Scientist: The target is a bacterial peroxiredoxin of the Ohr subfamily.

Target sequence: MSNCRRRALQAGSSGLGTNPEQLFAAGWSACFLGAIGRAAAERQLRVPADAAINAEIDLVLNDDGYVLQARLNAKLPGIEANLARSLVERAHQLCPYSKATRGNIAVELNIV

Starting minibinder: MKITAKTLKELFVKLAENPVDFPLGTFSVTIVPGPPDPDEEDDFAALFGREFSEIEAESIPFKTREEALAQ

A model of the two together, with the target as the first chain:
């Protein structure tokens, strides 16, 4: 087997298909948007149409090998800062991705 | 590299068409939801084809070894 073929099949190499971390960020941002919606609905609020919900996923190294760390960022225009923080924190409790990663990787929650 | 889409379905197709060439970095997705769909359901399958105002994906390689280390 040639080195070119071996390199093309290695994880993380460019060529064919999506980096799994991009899919993880897409899934988590979508899940988190839904969770913010559920948190808002508990208070008879709606997510503003001009909100921005962002998941940033880092693929990094430690002594154990590849690991993830995350930042979940929310812009909630027209929502008072203390309420926005409460909604985002509640969403982080509701979101299945947040539940799955809790206690395992570093996750920051930011109101931007 | 930035990729934009109106649905998660379109985003996933574009991500598959534009693979990244680095293993370590920051992988970011931003969703601007736009007006709510009155028929919207909360599960992922309902959101996959939902048209948002914008979805943006960005992939940024780490520039230094220090950035690529946890902590």
């Amino acid at each position: 087997m040639s080195n070119c073929r071996r390199r093309a099949l290695q994880a993380g190499s460019s060529g064919l298909g999506t980096n799994p971390e991009q899919l993880f960020a897409a899934g988590w941002s979508a899940c988190f948007l839904g969770a913010i919606g559920r948190a808002a609905a508990e208070r008879q609020l709606r997510v503003p149409a001009d909100a921005a919900i962002n998941a940033e996923i880092d693929l990094v190294l430690n002594d154990d090998g590849y690991v993830l760390q995350a930042r979940l960022n929310a812009k909630l225009p027209g929502i008072e800062a203390n309420l926005a923080r409460s909604l985002v924190e509640r969403a982080h409790q509701l979101c299945p991705y947040s539940k799955a990663t809790r206690g395992n990787i570093a996750v920051e929650l930011n109101i931007v | 590299m930035k990729i934009t889409a109106k649905t998660l379905k379109e985003l996933f197709v574009k991500l598959a068409e534009n693979p990244v060439d680095f293993p370590l970095g920051t992988f970011s997705v931003t969703i601007v939801p736009g007006p709510p769909d009155p028929d919207e359901e909360d599960d992922f399958a309902a959101l996959f084809g939902r048209e948002f105002s914008e979805i943006e994906a960005e992939s940024i390689p780490f520039k230094t070894r220090e950035e690529a280390l946890a902590q």

Colleague: Every structure and outcome here is a computed prediction, not a laboratory measurement.

Scientist: What do I31Y, A68I and L69F do together in the binder?

Colleague: They are predicted to impair binding severely. Ile31, on strand 2, lies against the target's Ser29 and Ala30, while Ala68, in helix 2, bonds to the backbone of the target's Leu61. The variant has no reliable placement. Larger side chains may crowd the interface, but no single mutation can be blamed.

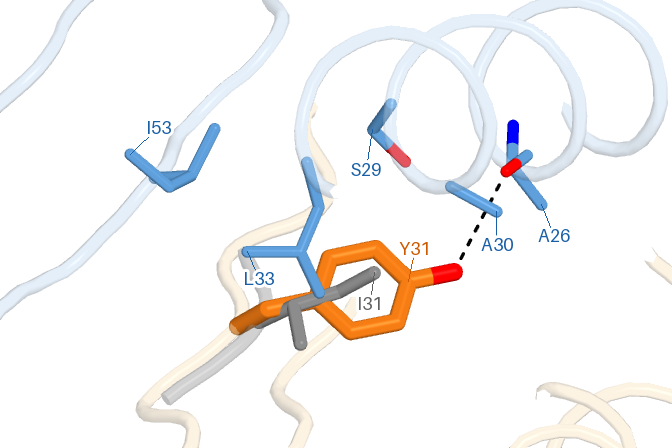
I31Y near the target's Ser29, Ala30 and Ile53, with the old side chain gray, the new one orange and target residues blue. Throughout, dashed lines are the polar contacts of just the one model drawn; the text follows the consensus of the predictions, so the two can differ.

Scientist: What about F27L?

Colleague: Predicted binding is essentially unchanged. Leucine keeps this strand residue's backbone bond to the target's Ile57 and its packing against Glu21 and Gln22, but loses Asn19. New contacts from the binder's Leu8 and Leu15 may compensate. The starting design remains the reference.

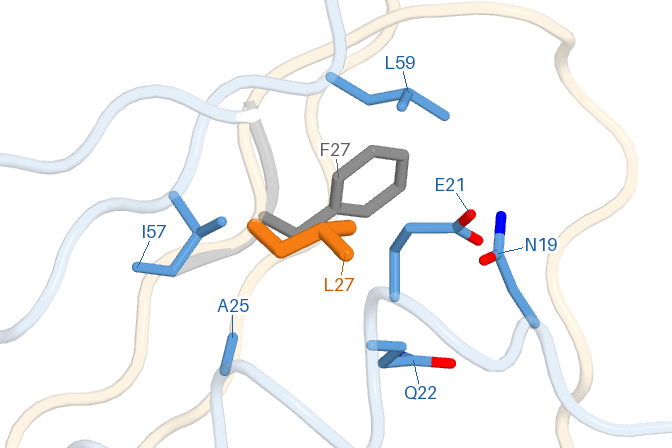
F27L beside the target's Asn19, Glu21, Gln22 and Ile57.

Scientist: And P33A, just past strand 2?

Colleague: It is predicted to improve binding and becomes the reference. Alanine still rests on the target's Leu33 and Ala51, and adds a backbone hydrogen bond to Ala51. Proline has no amide hydrogen to donate, so replacing it plausibly extends the strand pairing, outweighing contacts lost near the binder's C-terminus.

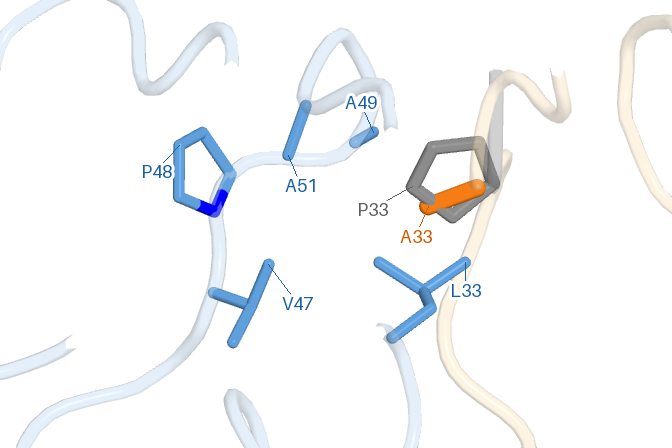
P33A with the target's Leu33, Ala49 and Ala51.

Scientist: How does A16G fare?

Colleague: This mutation is predicted to impair binding. Ala16, in helix 1, has no lasting target contact, and glycine only grazes the target's Thr18. The binder's Ser28 loses its hydrogen bond to the target's Asn54. Glycine's flexibility may loosen the helix.

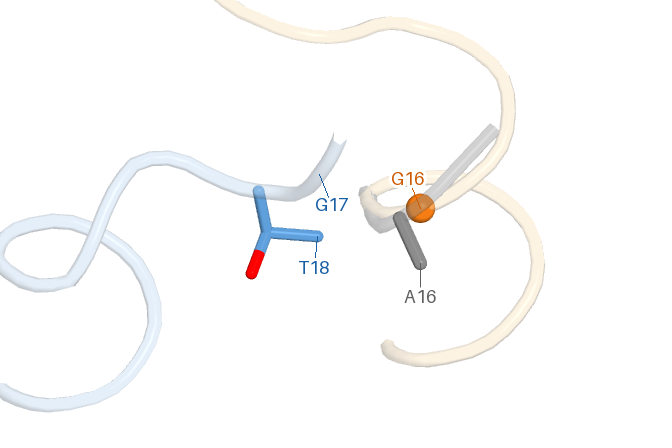
A16G near the target's Gly17 and Thr18.

Scientist: What happens with P23L?

Colleague: Binding is predicted to improve, so the reference now includes it. The loop proline only brushes the target's Leu59, whereas Leu23 hydrogen-bonds through its backbone to the target's Asn19. The binder's Leu15 also gains packing on the target's Thr18 and Leu23. Removing the ring may let this loop settle differently.

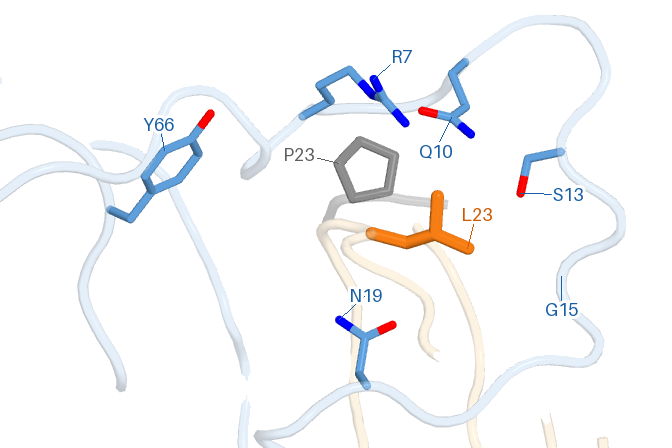
P23L among the target's Arg7, Asn19 and Tyr66.

Scientist: And D42P?

Colleague: It makes little difference to predicted binding, and the reference stays. Asp42, in a loop, touches the target's Arg38, while proline has no steady partner. That contact appears dispensable, though others rearrange too.

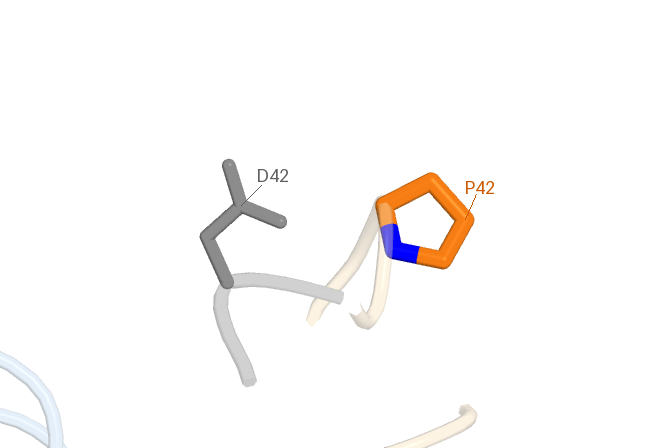
D42P, with the old binder laid onto the new pose and no target residue close enough to draw.

Scientist: What about combining D43G, S59P and A70G?

Colleague: Together they are predicted to improve binding, and all are carried forward. Loop position 43 has no steady contact either way, and strand position 59 still skims the target's Gln22. Gly70 gives up alanine's packing on the target's Val60 and backbone bond to Leu61. Elsewhere, the binder's Val20 gains contacts with the target's Gly17 and Asn19, and the binder's Leu23 with the target's Leu59. The benefit may be indirect, and no mutation can be singled out.

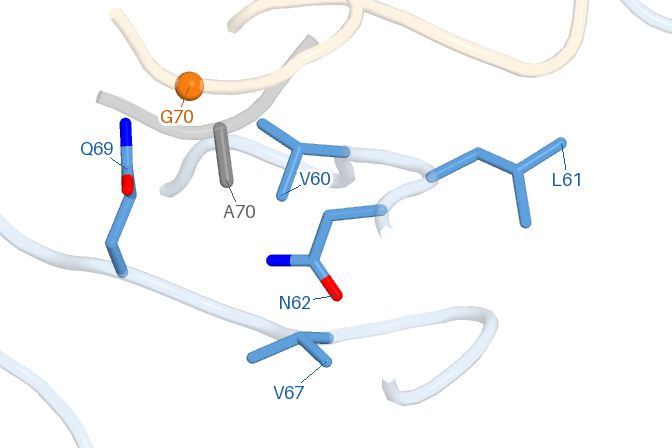
A70G beside the target's Val60, Leu61 and Gln69.

Scientist: How about L15M, G25E and E58R?

Colleague: That variant is predicted to impair binding sharply. In helix 1, Met15 trades the target's Thr18 for Leu23. Glu25 keeps glycine's backbone bond to the target's Leu59, and Arg58 loses a faint contact with the target's Gln22. The binder shifts, and its Val20 and Phe22 let go of the target's Asn19. Which mutation drives this is unclear.

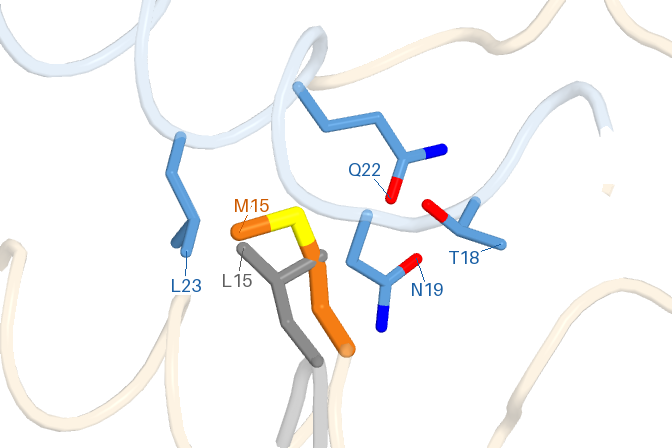
L15M near the target's Thr18, Gln22 and Leu23.

Scientist: What does F44E do?

Colleague: It is predicted to impair binding greatly. Phe44 reaches from a loop onto the target's Pro96, and with glutamate no dependable pose emerges. A charged group is probably a poor substitute for an aromatic ring against that nonpolar surface.

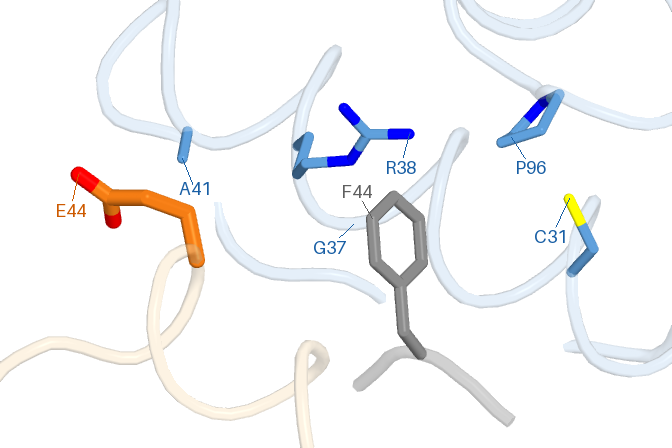
F44E near the target's Cys31 and Pro96, with the variant laid onto the earlier pose.

Scientist: And L24V with S28N and E58Q?

Colleague: The combination is predicted to impair binding. The binder's Leu24, just before strand 2, covers the target's Leu59, Val60, Leu61 and Tyr66, and the shorter valine misses Leu61. The binder's Leu23 also loses packing there, while positions 28 and 58 keep their contacts. Thinner hydrophobic coverage is a plausible cause, though not isolated.

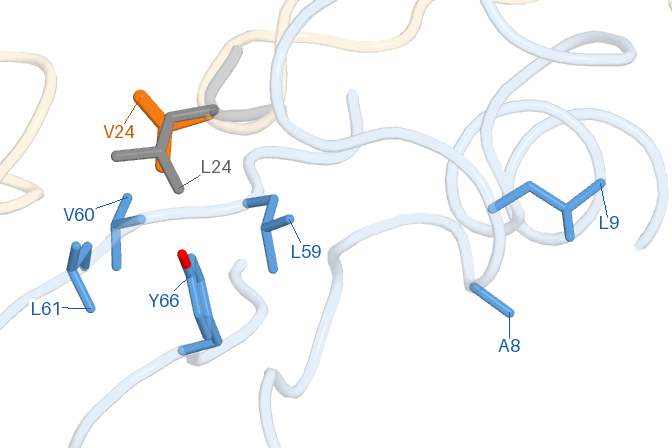
L24V against the target's Leu59, Val60, Leu61 and Tyr66.

Scientist: What about L24A, S28R and G70A?

Colleague: These are predicted to impair binding heavily. Ala24 retains only a glancing contact with the target's Leu59. Arg28 exchanges serine's hydrogen bonds to the target's Gln22 and Asn54 for a salt bridge with Glu56, and Ala70 regains the target's Val60 and Leu61. Those gains apparently cannot offset the losses.

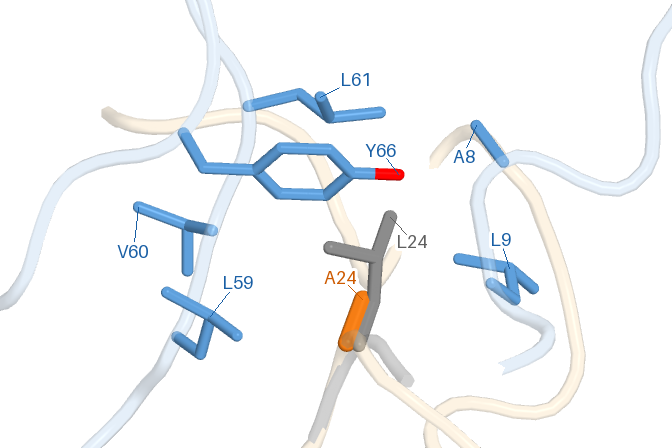
L24A facing the target's Leu59, Val60, Leu61 and Tyr66.

Scientist: How does N18R turn out?

Colleague: It is predicted to impair binding. Arginine packs on the target's Gly17, which asparagine hardly reaches, but the binder's Val20 and Phe22 lose their backbone bonds to the target's Gly17 and Asn19. The longer side chain may displace its own loop.

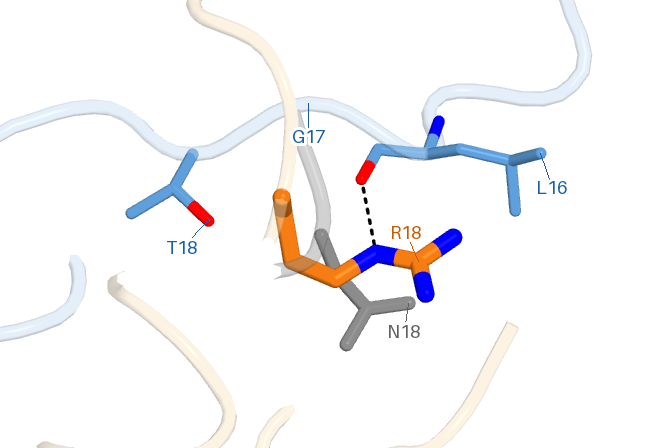
N18R near the target's Leu16, Gly17 and Thr18, with the old binder laid onto the new pose.

Scientist: And L24W?

Colleague: Tryptophan is predicted to impair binding. It touches the same target patch as leucine, yet the binder's Val20 and Phe22 again lose their backbone bonds. The bulky ring may push the preceding loop out of position.

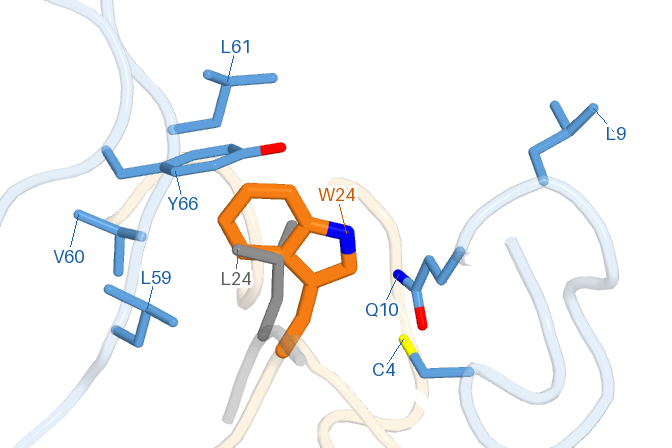
L24W with the target's Leu59, Val60, Leu61 and Tyr66.

Scientist: What follows from P59K?

Colleague: Binding is predicted to be badly impaired. Pro59 only skims the target's Gln22, yet the lysine variant cannot be placed with confidence. The contacts do not explain so large an effect.

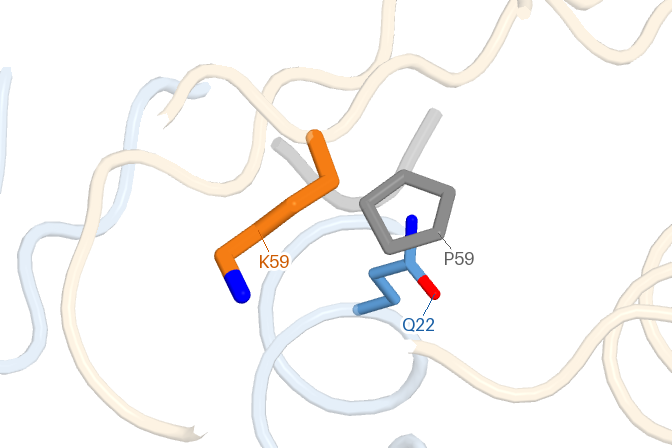
P59K near the target's Gln22.

Scientist: What does F27L do in the current reference?

Colleague: Here it is predicted to impair binding severely, although it was neutral earlier. Leucine again loses the target's Asn19, but now the binder's Leu15, Val20 and Phe22 also lose contacts along the target's Gly17 to Asn19. The ring may support the loop arrangement that has formed since, so a substitution tolerated in one background needs rechecking in another.

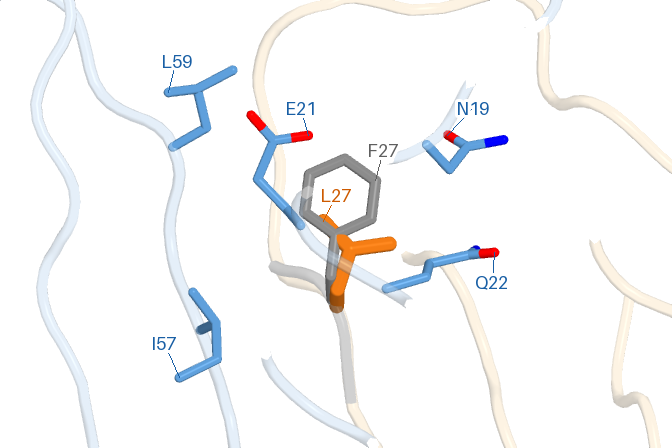
F27L among the target's Asn19, Glu21, Gln22 and Ile57.

Scientist: And T30L?

Colleague: It is predicted to impair binding drastically. Thr30, on strand 2, both packs against and hydrogen-bonds to the target's Asn54, and the leucine variant finds no trustworthy pose. Leucine lacks the hydroxyl and favors strands less, and either could matter.

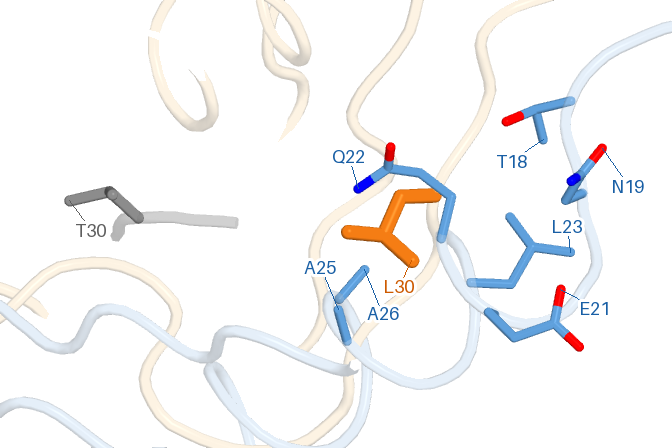
T30L with the target's Glu21, Gln22 and Ala25, the variant laid onto the earlier pose.

Scientist: What about D21V, F44W and E58P together?

Colleague: The set is predicted to impair binding greatly, leaving the placement uncertain. The binder's Asp21 and Glu58 have only marginal target contacts, while its Phe44 sits on the target's Pro96. Tryptophan might overfill that site, or proline might disrupt strand 3, but the effects cannot be separated.

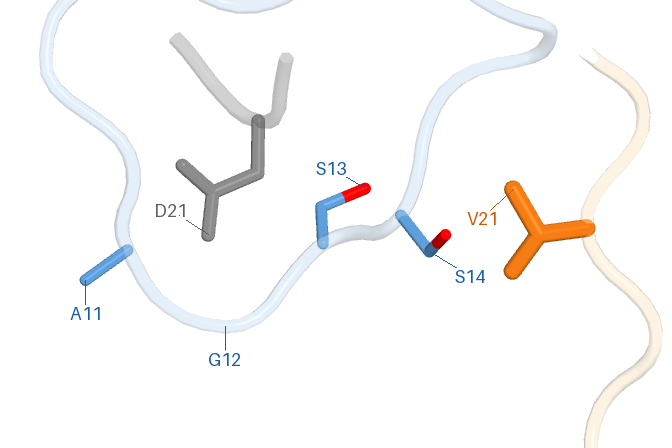
D21V near the target's Ala11 and Gly12, with the variant laid onto the earlier pose.

Scientist: Which design is best overall?

Colleague: The one carrying P23L, P33A, D43G, S59P and A70G. It is predicted to improve binding greatly over the start, with a confidently modelled interface.

Its sequence is: MKITAKTLKELFVKLAENPVDFLLGTFSVTIVAGPPDPDEEDGFAALFGREFSEIEAEPIPFKTREEALGQ

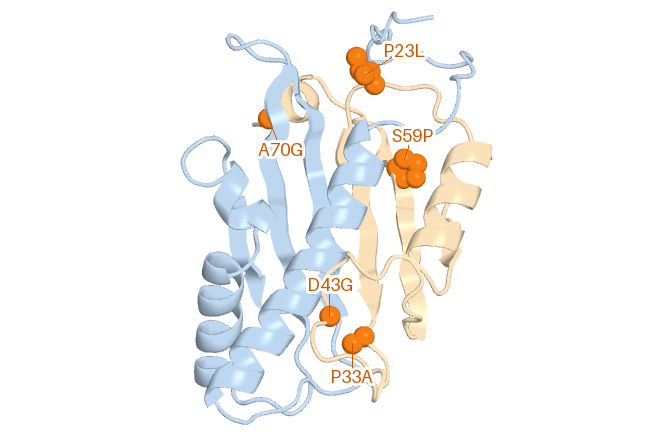
The final complex, with the target pale blue, the binder pale orange and side chains that differ from the start as orange spheres.

Scientist: So what does this target want from a binder?

Colleague: The predictions favor a strand, binder residues 25 to 31, paired with the target's backbone from Ile53 to Leu59, and extended by alanine rather than proline at 33. Along it, they favor aromatic Phe27, nonpolar Val29 and Ile31 against the target's helix, and small polar Ser28 and Thr30 toward the target's Asn54.

They also favor a medium-sized hydrophobe, Leu24, on the target's Leu59 to Leu61 and Tyr66, with the binder's Leu23 alongside. The binder's Val20 and Phe22 supply backbone bonds to the target's Gly17 and Asn19, and its Phe44 covers the target's Pro96.

The changes to avoid are glycine at 16, arginine at 18, tryptophan at 24, leucine at 27 in this background, leucine at 30, glutamate at 44 and lysine at 59. Shrinking position 24 also looks unfavorable, though that appears only alongside other mutations.